# Substitutions in a minibinder against a putative quinol monooxygenase

The target is a putative quinol monooxygenase from Burkholderiales, or possibly one domain of it.

Target sequence: MILVIARAAIRPGMHRKLRDIAHALQHEHAPHEDGCLQYDTFIDGDTLVILDQWRDQTALDAHLQAPHVVRYAPQIKDCVVDGRIDLQIVHANEVNFLQF

Starting binder sequence: SEKEEGVRFATEFTVQALMHTSSESIAEDNADSLRDIVRKNPDAREYVLDALDEALEDGELRDFVREAIRELRDDLRQ

Every structure and binding effect described here is predicted by computation rather than measured.

## Trial 1: E5R/E67A

E5R/E67A is worth a look, because it is predicted to improve binding. In the binder's first helix, Glu5 only rests against target Pro74. Arg5 keeps that contact, hydrogen-bonds to the proline's backbone and forms a salt bridge with target Asp78. Binder Ser33, already bonded to target Asp61, also gains a hydrogen bond to Gln57.

Position 67, in the fourth helix, has no lasting contact either way. The charge reversal near Asp78 is thus the likelier cause, though it is not isolated. Both substitutions enter the working design.

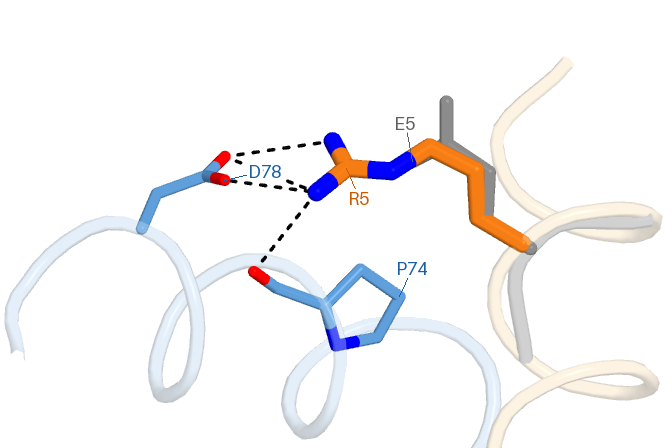
E5R beside target Pro74 and Asp78, with the old side chain in gray, the new one in orange and target residues in blue. These views use one predicted model apiece and draw its polar contacts as dashes; the discussion ignores those that don't recur across predictions.

## Trial 2: F13H/I37V

The F13H/I37V variant should bind far less tightly than the working design, and it yields no reliable model of the complex. Binder Phe13, in the first helix, lies against a hydrophobic patch formed by target Val4, Leu60, Leu64, Leu87 and Ile89. A smaller, polar histidine ring probably suits that patch poorly. Valine also shortens binder Ile37, which meets target Gln65 from the second helix, so either change may contribute.

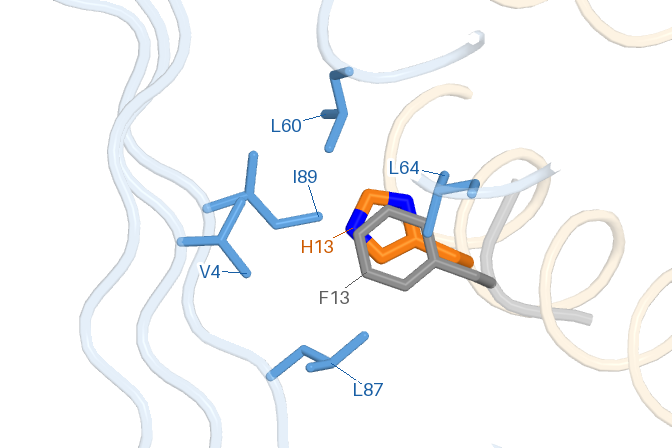
F13H among target Val4, Leu60, Leu64, Leu87 and Ile89.

## Trial 3: E2P/R5K

Taken together, E2P/R5K appears to disfavor binding strongly, and the prediction cannot place the binder with any certainty. Binder Glu2, in the N-terminal loop, lies against target Arg71; proline removes its charge and constrains the backbone. Lys5 stays positive but lacks arginine's reach and its branched hydrogen-bonding group, which may be needed to engage Pro74 and Asp78 at once.

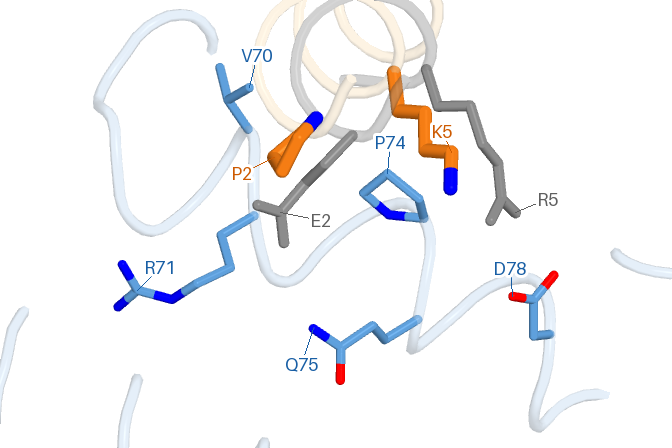
E2P/R5K laid onto the earlier design's pose, near target Val70, Arg71, Pro74, Gln75 and Asp78.

## Trial 4: F13K

F13K merits attention, because it is predicted to impair binding severely, leaving no dependable bound arrangement. Here position 13 changes alone. Lysine replaces the aromatic ring with a flexible, charged chain, and the target's patch around Leu60, Leu64 and Leu87 offers no compensating charge. Lost packing and the cost of burying an amine are the likely reasons.

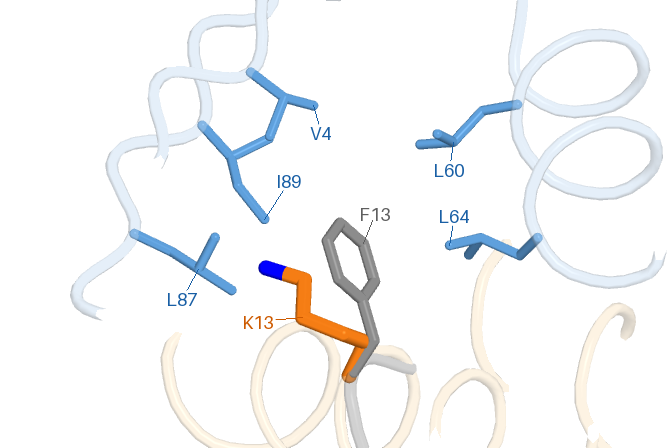
F13K laid onto the earlier design's pose, among target Val4, Leu60, Leu64, Leu87 and Ile89.

## Trial 5: A10R

The A10R variant should bind less tightly than the working design. Binder Ala10, a turn before Phe13, sets its methyl group against target Leu64. Arginine keeps that contact and extends to target Gln65, adding packing and a hydrogen bond, but binder Ser33 loses its bond to Gln57. A long side chain here may shift the neighboring helix enough to cost more than its new contacts return.

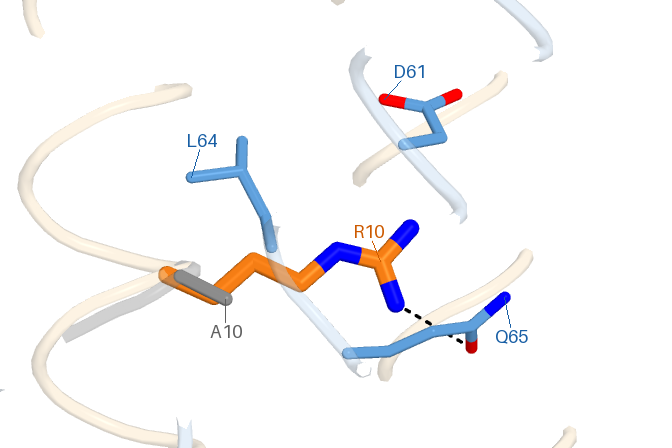
A10R near target Asp61, Leu64 and Gln65.

## Trial 6: R5K/G6I

As a pair, R5K/G6I appears to weigh heavily against binding, with no trustworthy model of the complex. Binder Gly6 just grazes target Val70 and Pro74, and a branched isoleucine may not fit where the helices pass each other. Lys5 again replaces the arginine that reaches Pro74 and Asp78. Both lysine variants fare badly, but each carries a second substitution that could be responsible.

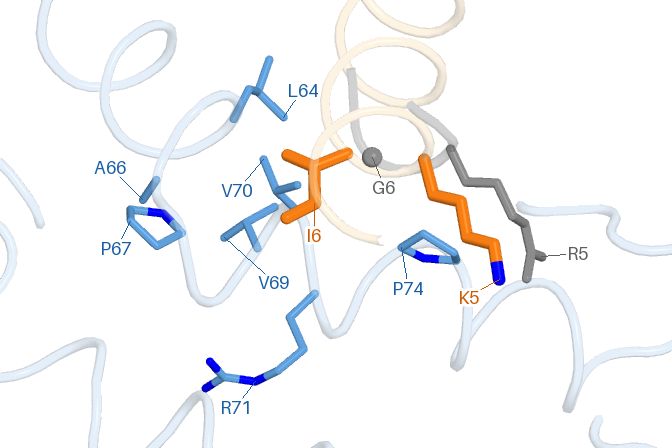
R5K/G6I laid onto the earlier design's pose, with nearby target residues including Val70, Arg71 and Pro74.

## Trial 7: F9M

F9M is worth examining, because it is expected to impair binding greatly. Binder Phe9, in the first helix, lies against target Ala73 and Lys77. Methionine retains only Ala73, and the salt bridge from binder Arg5 to Asp78 disappears too. Hydrophobicity alone seems insufficient: a broad, rigid ring probably covers this surface and steadies the helix better than a flexible chain.

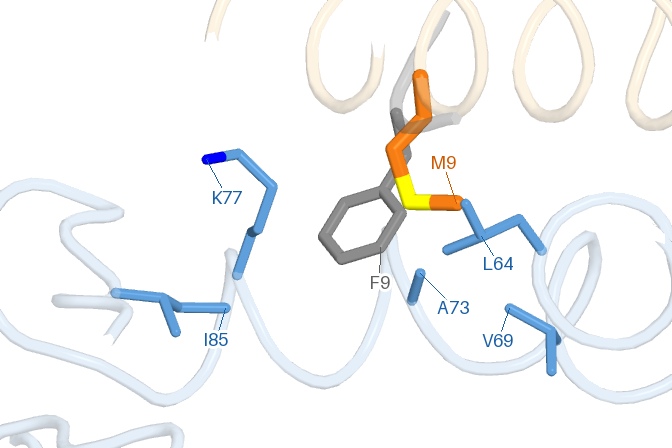
F9M near target Leu64, Val69, Ala73, Lys77 and Ile85.

## Trial 8: T11V

The T11V variant should bind more tightly than the working design. Neither threonine nor valine at this first-helix position makes sustained contact with the target, although binder Glu2 gains a hydrogen bond to target Gln75. Exchanging a hydroxyl for a methyl group may improve the binder's own packing, but the contacts do not establish a cause. T11V is carried forward.

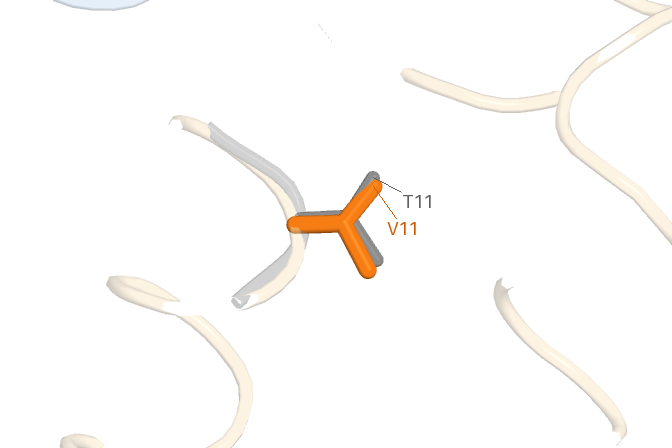
T11V, with no target residue close enough to be drawn.

## Trial 9: F9M/D36N

In combination, F9M/D36N appears to disfavor binding. Binder Phe9 now spans target Ala73, Lys77 and Ile85; methionine touches Pro74 as well but gives up Ile85. In the second helix, Asp36 hydrogen-bonds to target Gln65, whereas Asn36 finds no stable partner. Binder Glu2 also leaves Arg71, and Arg5 loses its bond to the Pro74 backbone.

The predicted loss is milder than with F9M alone, but the working design has changed since then, so D36N cannot be credited with softening it.

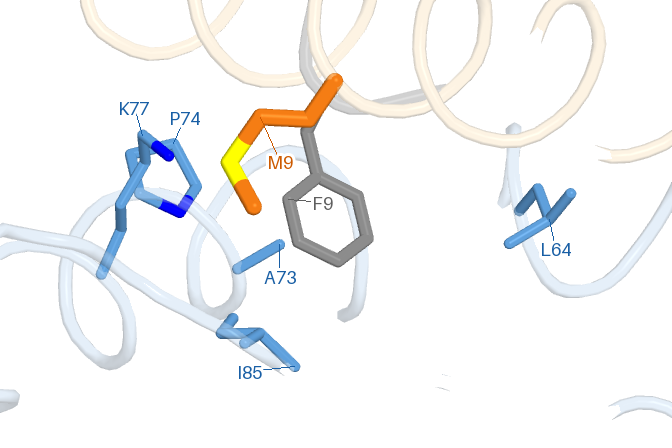
F9M near target Leu64, Ala73, Pro74, Lys77 and Ile85.

## Trial 10: R5Y/F13K

R5Y/F13K deserves a look, because it is predicted to weaken binding sharply, and no credible complex emerges. Tyrosine at binder position 5 cannot form the salt bridge with target Asp78, while Lys13 again brings charge to the hydrophobic patch. Since F13K is highly unfavorable by itself, this trial says little about the tyrosine.

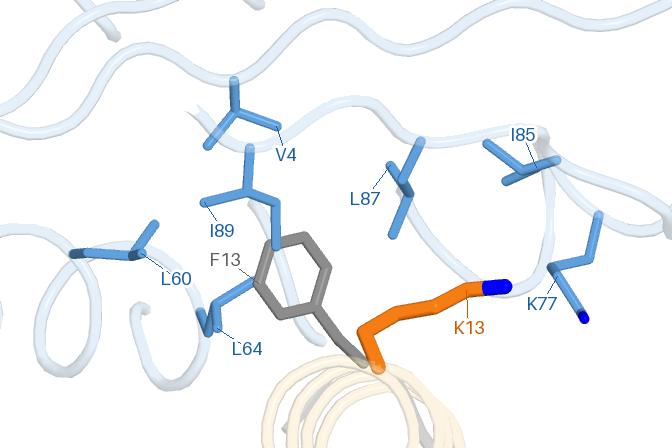
F13K laid onto the earlier design's pose, near target Val4, Leu60, Leu64, Lys77, Ile85, Leu87 and Ile89.

## Trial 11: A10K/E12Q

The A10K/E12Q variant should bind much less tightly than the working design, and its position on the target is unresolved. Lysine, like arginine earlier, puts a long, charged chain where binder Ala10 meets target Leu64. Binder Glu12, on the same helix, forms a salt bridge with target Lys77 that neutral glutamine cannot reproduce. Crowding, the missing charge pair or both could explain the result.

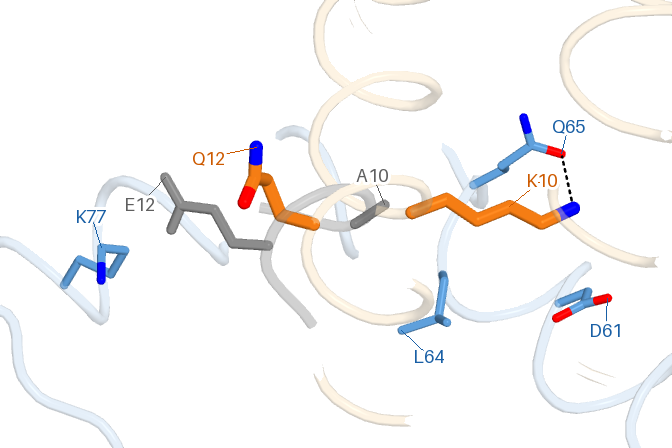
A10K/E12Q near target Asp61, Leu64, Gln65 and Lys77.

## Trial 12: E12Y/I26V

Taken together, E12Y/I26V appears strongly unfavorable for binding, giving no convincing bound structure. Tyrosine removes the binder carboxylate that pairs with target Lys77. Valine trims binder Ile26, which lies against His91 on a target strand. Both variants that neutralize Glu12 do poorly, which suggests that its salt bridge matters, although neither tests it alone.

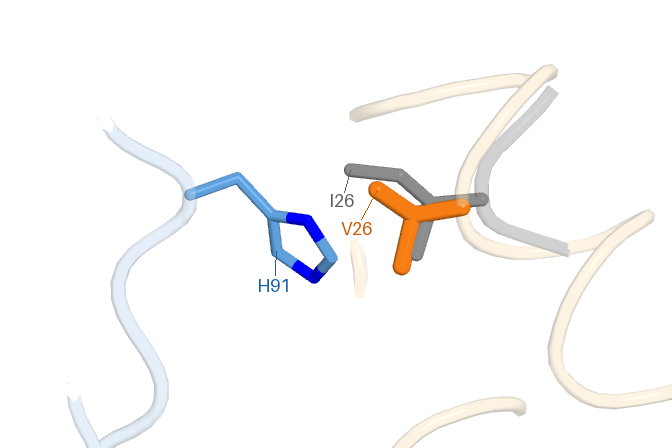
I26V beside target His91.

## Trial 13: F9Y/F13M

F9Y/F13M is instructive, because it is predicted to impair binding markedly. Binder Tyr9 keeps target Ala73 and Lys77 but loses Ile85, perhaps because its hydroxyl is ill suited to that nonpolar neighbor. Met13 still reaches target Val4, Leu64 and Leu87, but no longer Leu60 or Ile89. Binder Arg5 also loses its bond to the Pro74 backbone. Even these conservative substitutions seem to fit less completely than the phenylalanines, though their effects cannot be separated.

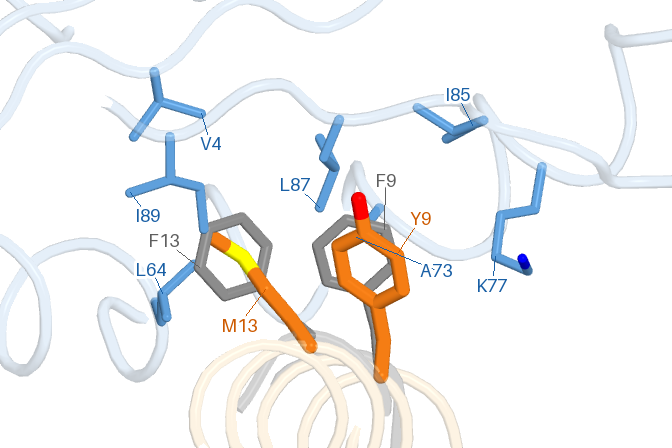
F9Y/F13M near target Val4, Leu64, Ala73, Lys77, Ile85, Leu87 and Ile89.

## Trial 14: E2Q

The E2Q variant should bind far more weakly than the working design, and the modelling settles on no reliable placement. Binder Glu2 rests against target Arg71 and hydrogen-bonds to Gln75. Glutamine has nearly the same shape and can still form hydrogen bonds, so the negative charge probably matters, perhaps through attraction to Arg71. With no salt bridge seen there, the contacts only partly explain so large an effect.

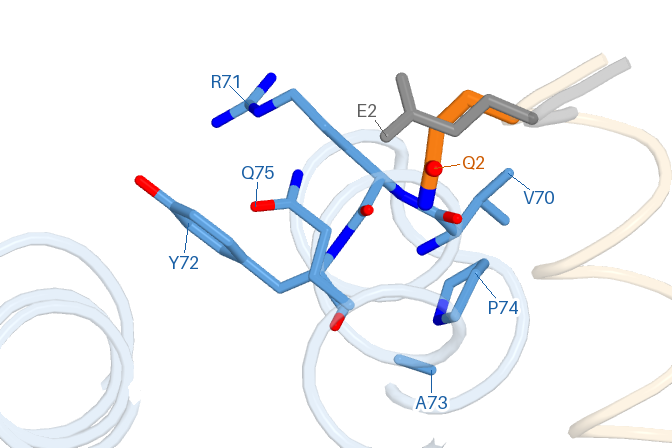
E2Q laid onto the earlier design's pose, with nearby target residues including Arg71, Pro74 and Gln75.

## Trial 15: F13D/A17K

As a pair, F13D/A17K appears to disfavor binding severely, and the bound geometry is uncertain. Aspartate replaces the ring of binder Phe13 with a short, charged group facing the target's hydrophobic patch. A turn further along, lysine replaces Ala17, which only brushes target Ile89. The pattern at position 13 makes the aspartate a plausible cause, while the lysine's effect remains unknown.

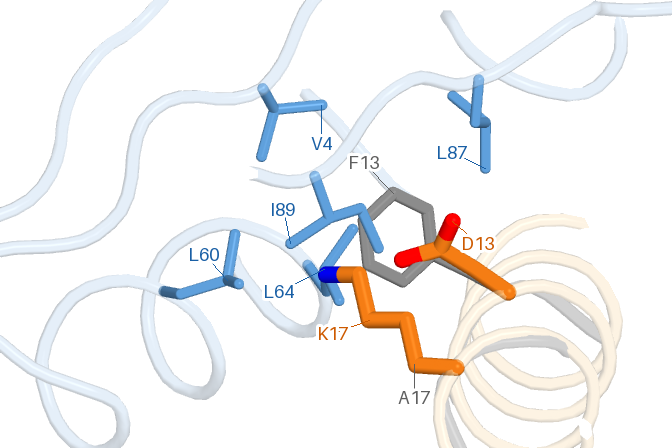
F13D/A17K laid onto the earlier design's pose, near target Val4, Leu60, Leu64, Leu87 and Ile89.

## Trial 16: K40N/N41H

K40N/N41H is worth a look, because it is expected to improve binding. Binder Lys40, late in the second helix, hardly reaches target Gln65, whereas Asn40 hydrogen-bonds to it as binder Asp36 gives up its own bond to that residue. Position 41, in the following loop, only skims Gln65 before and after. A short amide may be a better-placed partner for the glutamine, but a contribution from His41 cannot be excluded. Both substitutions join the working design.

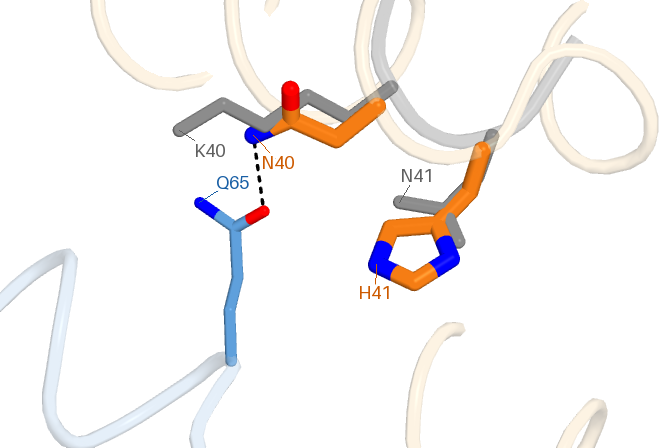
K40N/N41H beside target Gln65.

## Trial 17: V7G/I37S

The V7G/I37S variant should bind much less tightly than the working design. Binder position 7 has only a glancing contact with target Val70 as either residue, but glycine tends to destabilize helices. Serine at position 37 loses most of isoleucine's contact with target Gln65. Binder Asn40 also loses its bond to Gln65, and Phe9 parts from Lys77 and Ile85. The spread of these losses suggests that the smaller residues loosen the support for both binding helices.

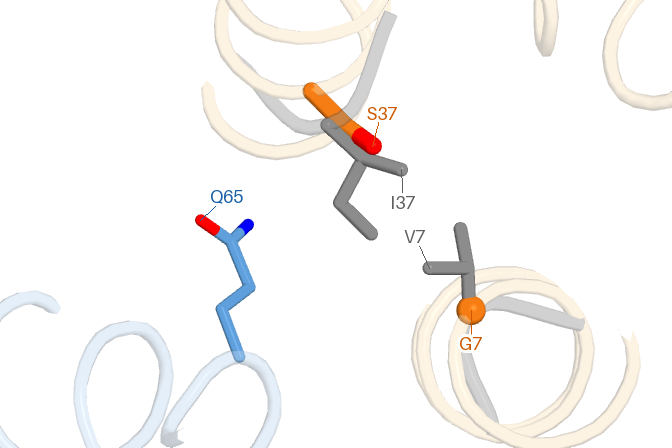
V7G/I37S with target Gln65.

## Trial 18: E60G/L72A

Taken together, E60G/L72A appears to be roughly binding-neutral. Binder position 60 lies in a loop and position 72 in the fourth helix, and neither engages the target consistently before or after, which fits the lack of a clear change. The pair is not carried forward.

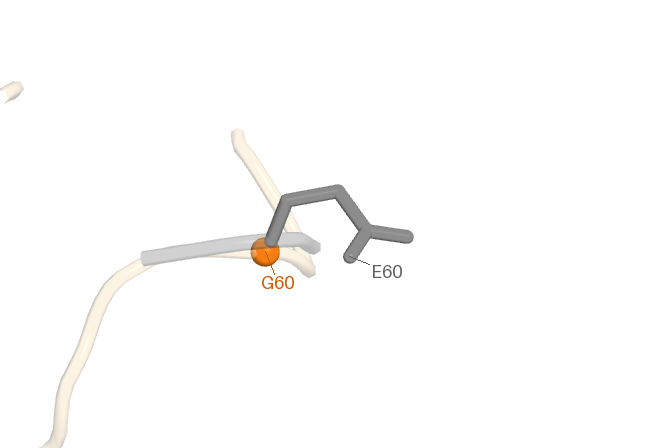
E60G, with no target residue close enough to be drawn.

## What the target asks of a binder

The best design overall comes from trial 16 and carries E5R/T11V/K40N/N41H/E67A. It is predicted to bind far better than the starting design, with a well-defined modelled interface.

Final binder sequence: SEKERGVRFAVEFTVQALMHTSSESIAEDNADSLRDIVRNHPDAREYVLDALDEALEDGELRDFVRAAIRELRDDLRQ

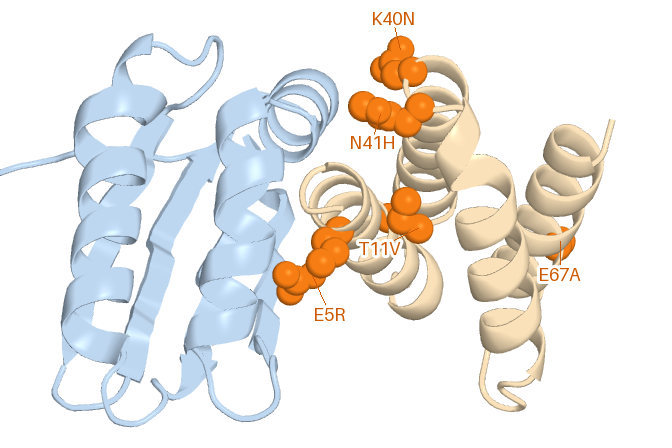
The final complex, with the target in pale blue, the binder in pale orange and the side chains that differ from the start as orange spheres.

The predictions favor a first helix built around two phenylalanines. Binder Phe13 covers target Val4, Leu60, Leu64, Leu87 and Ile89, while Phe9 spans Ala73, Lys77 and Ile85. Nearby, they favor a small Ala10 against target Leu64 and nonpolar Val11, whose benefit seems indirect.

Around this core, they favor complementary charges: binder Arg5 for target Asp78 and the Pro74 backbone, an acid at position 2 near Arg71, and probably Glu12 for Lys77. Binder Lys3 also rests on target Val70.

On the second helix, the favored arrangement has binder Ile26 against target His91, Ser33 bonded to Gln57 and Asp61, and Ile37 and Asn40 meeting Gln65. Binder Asp36 remains near the like charge of target Asp61, a possible liability whose removal is never tested alone.

The predictions argue most directly against charge at position 13, methionine at 9, a long basic residue at 10 and loss of the acid at 2. On the weaker evidence of paired substitutions, they also discourage replacing Arg5 or Glu12, adding bulk at Gly6, and shrinking Val7, Ile26 or Ile37.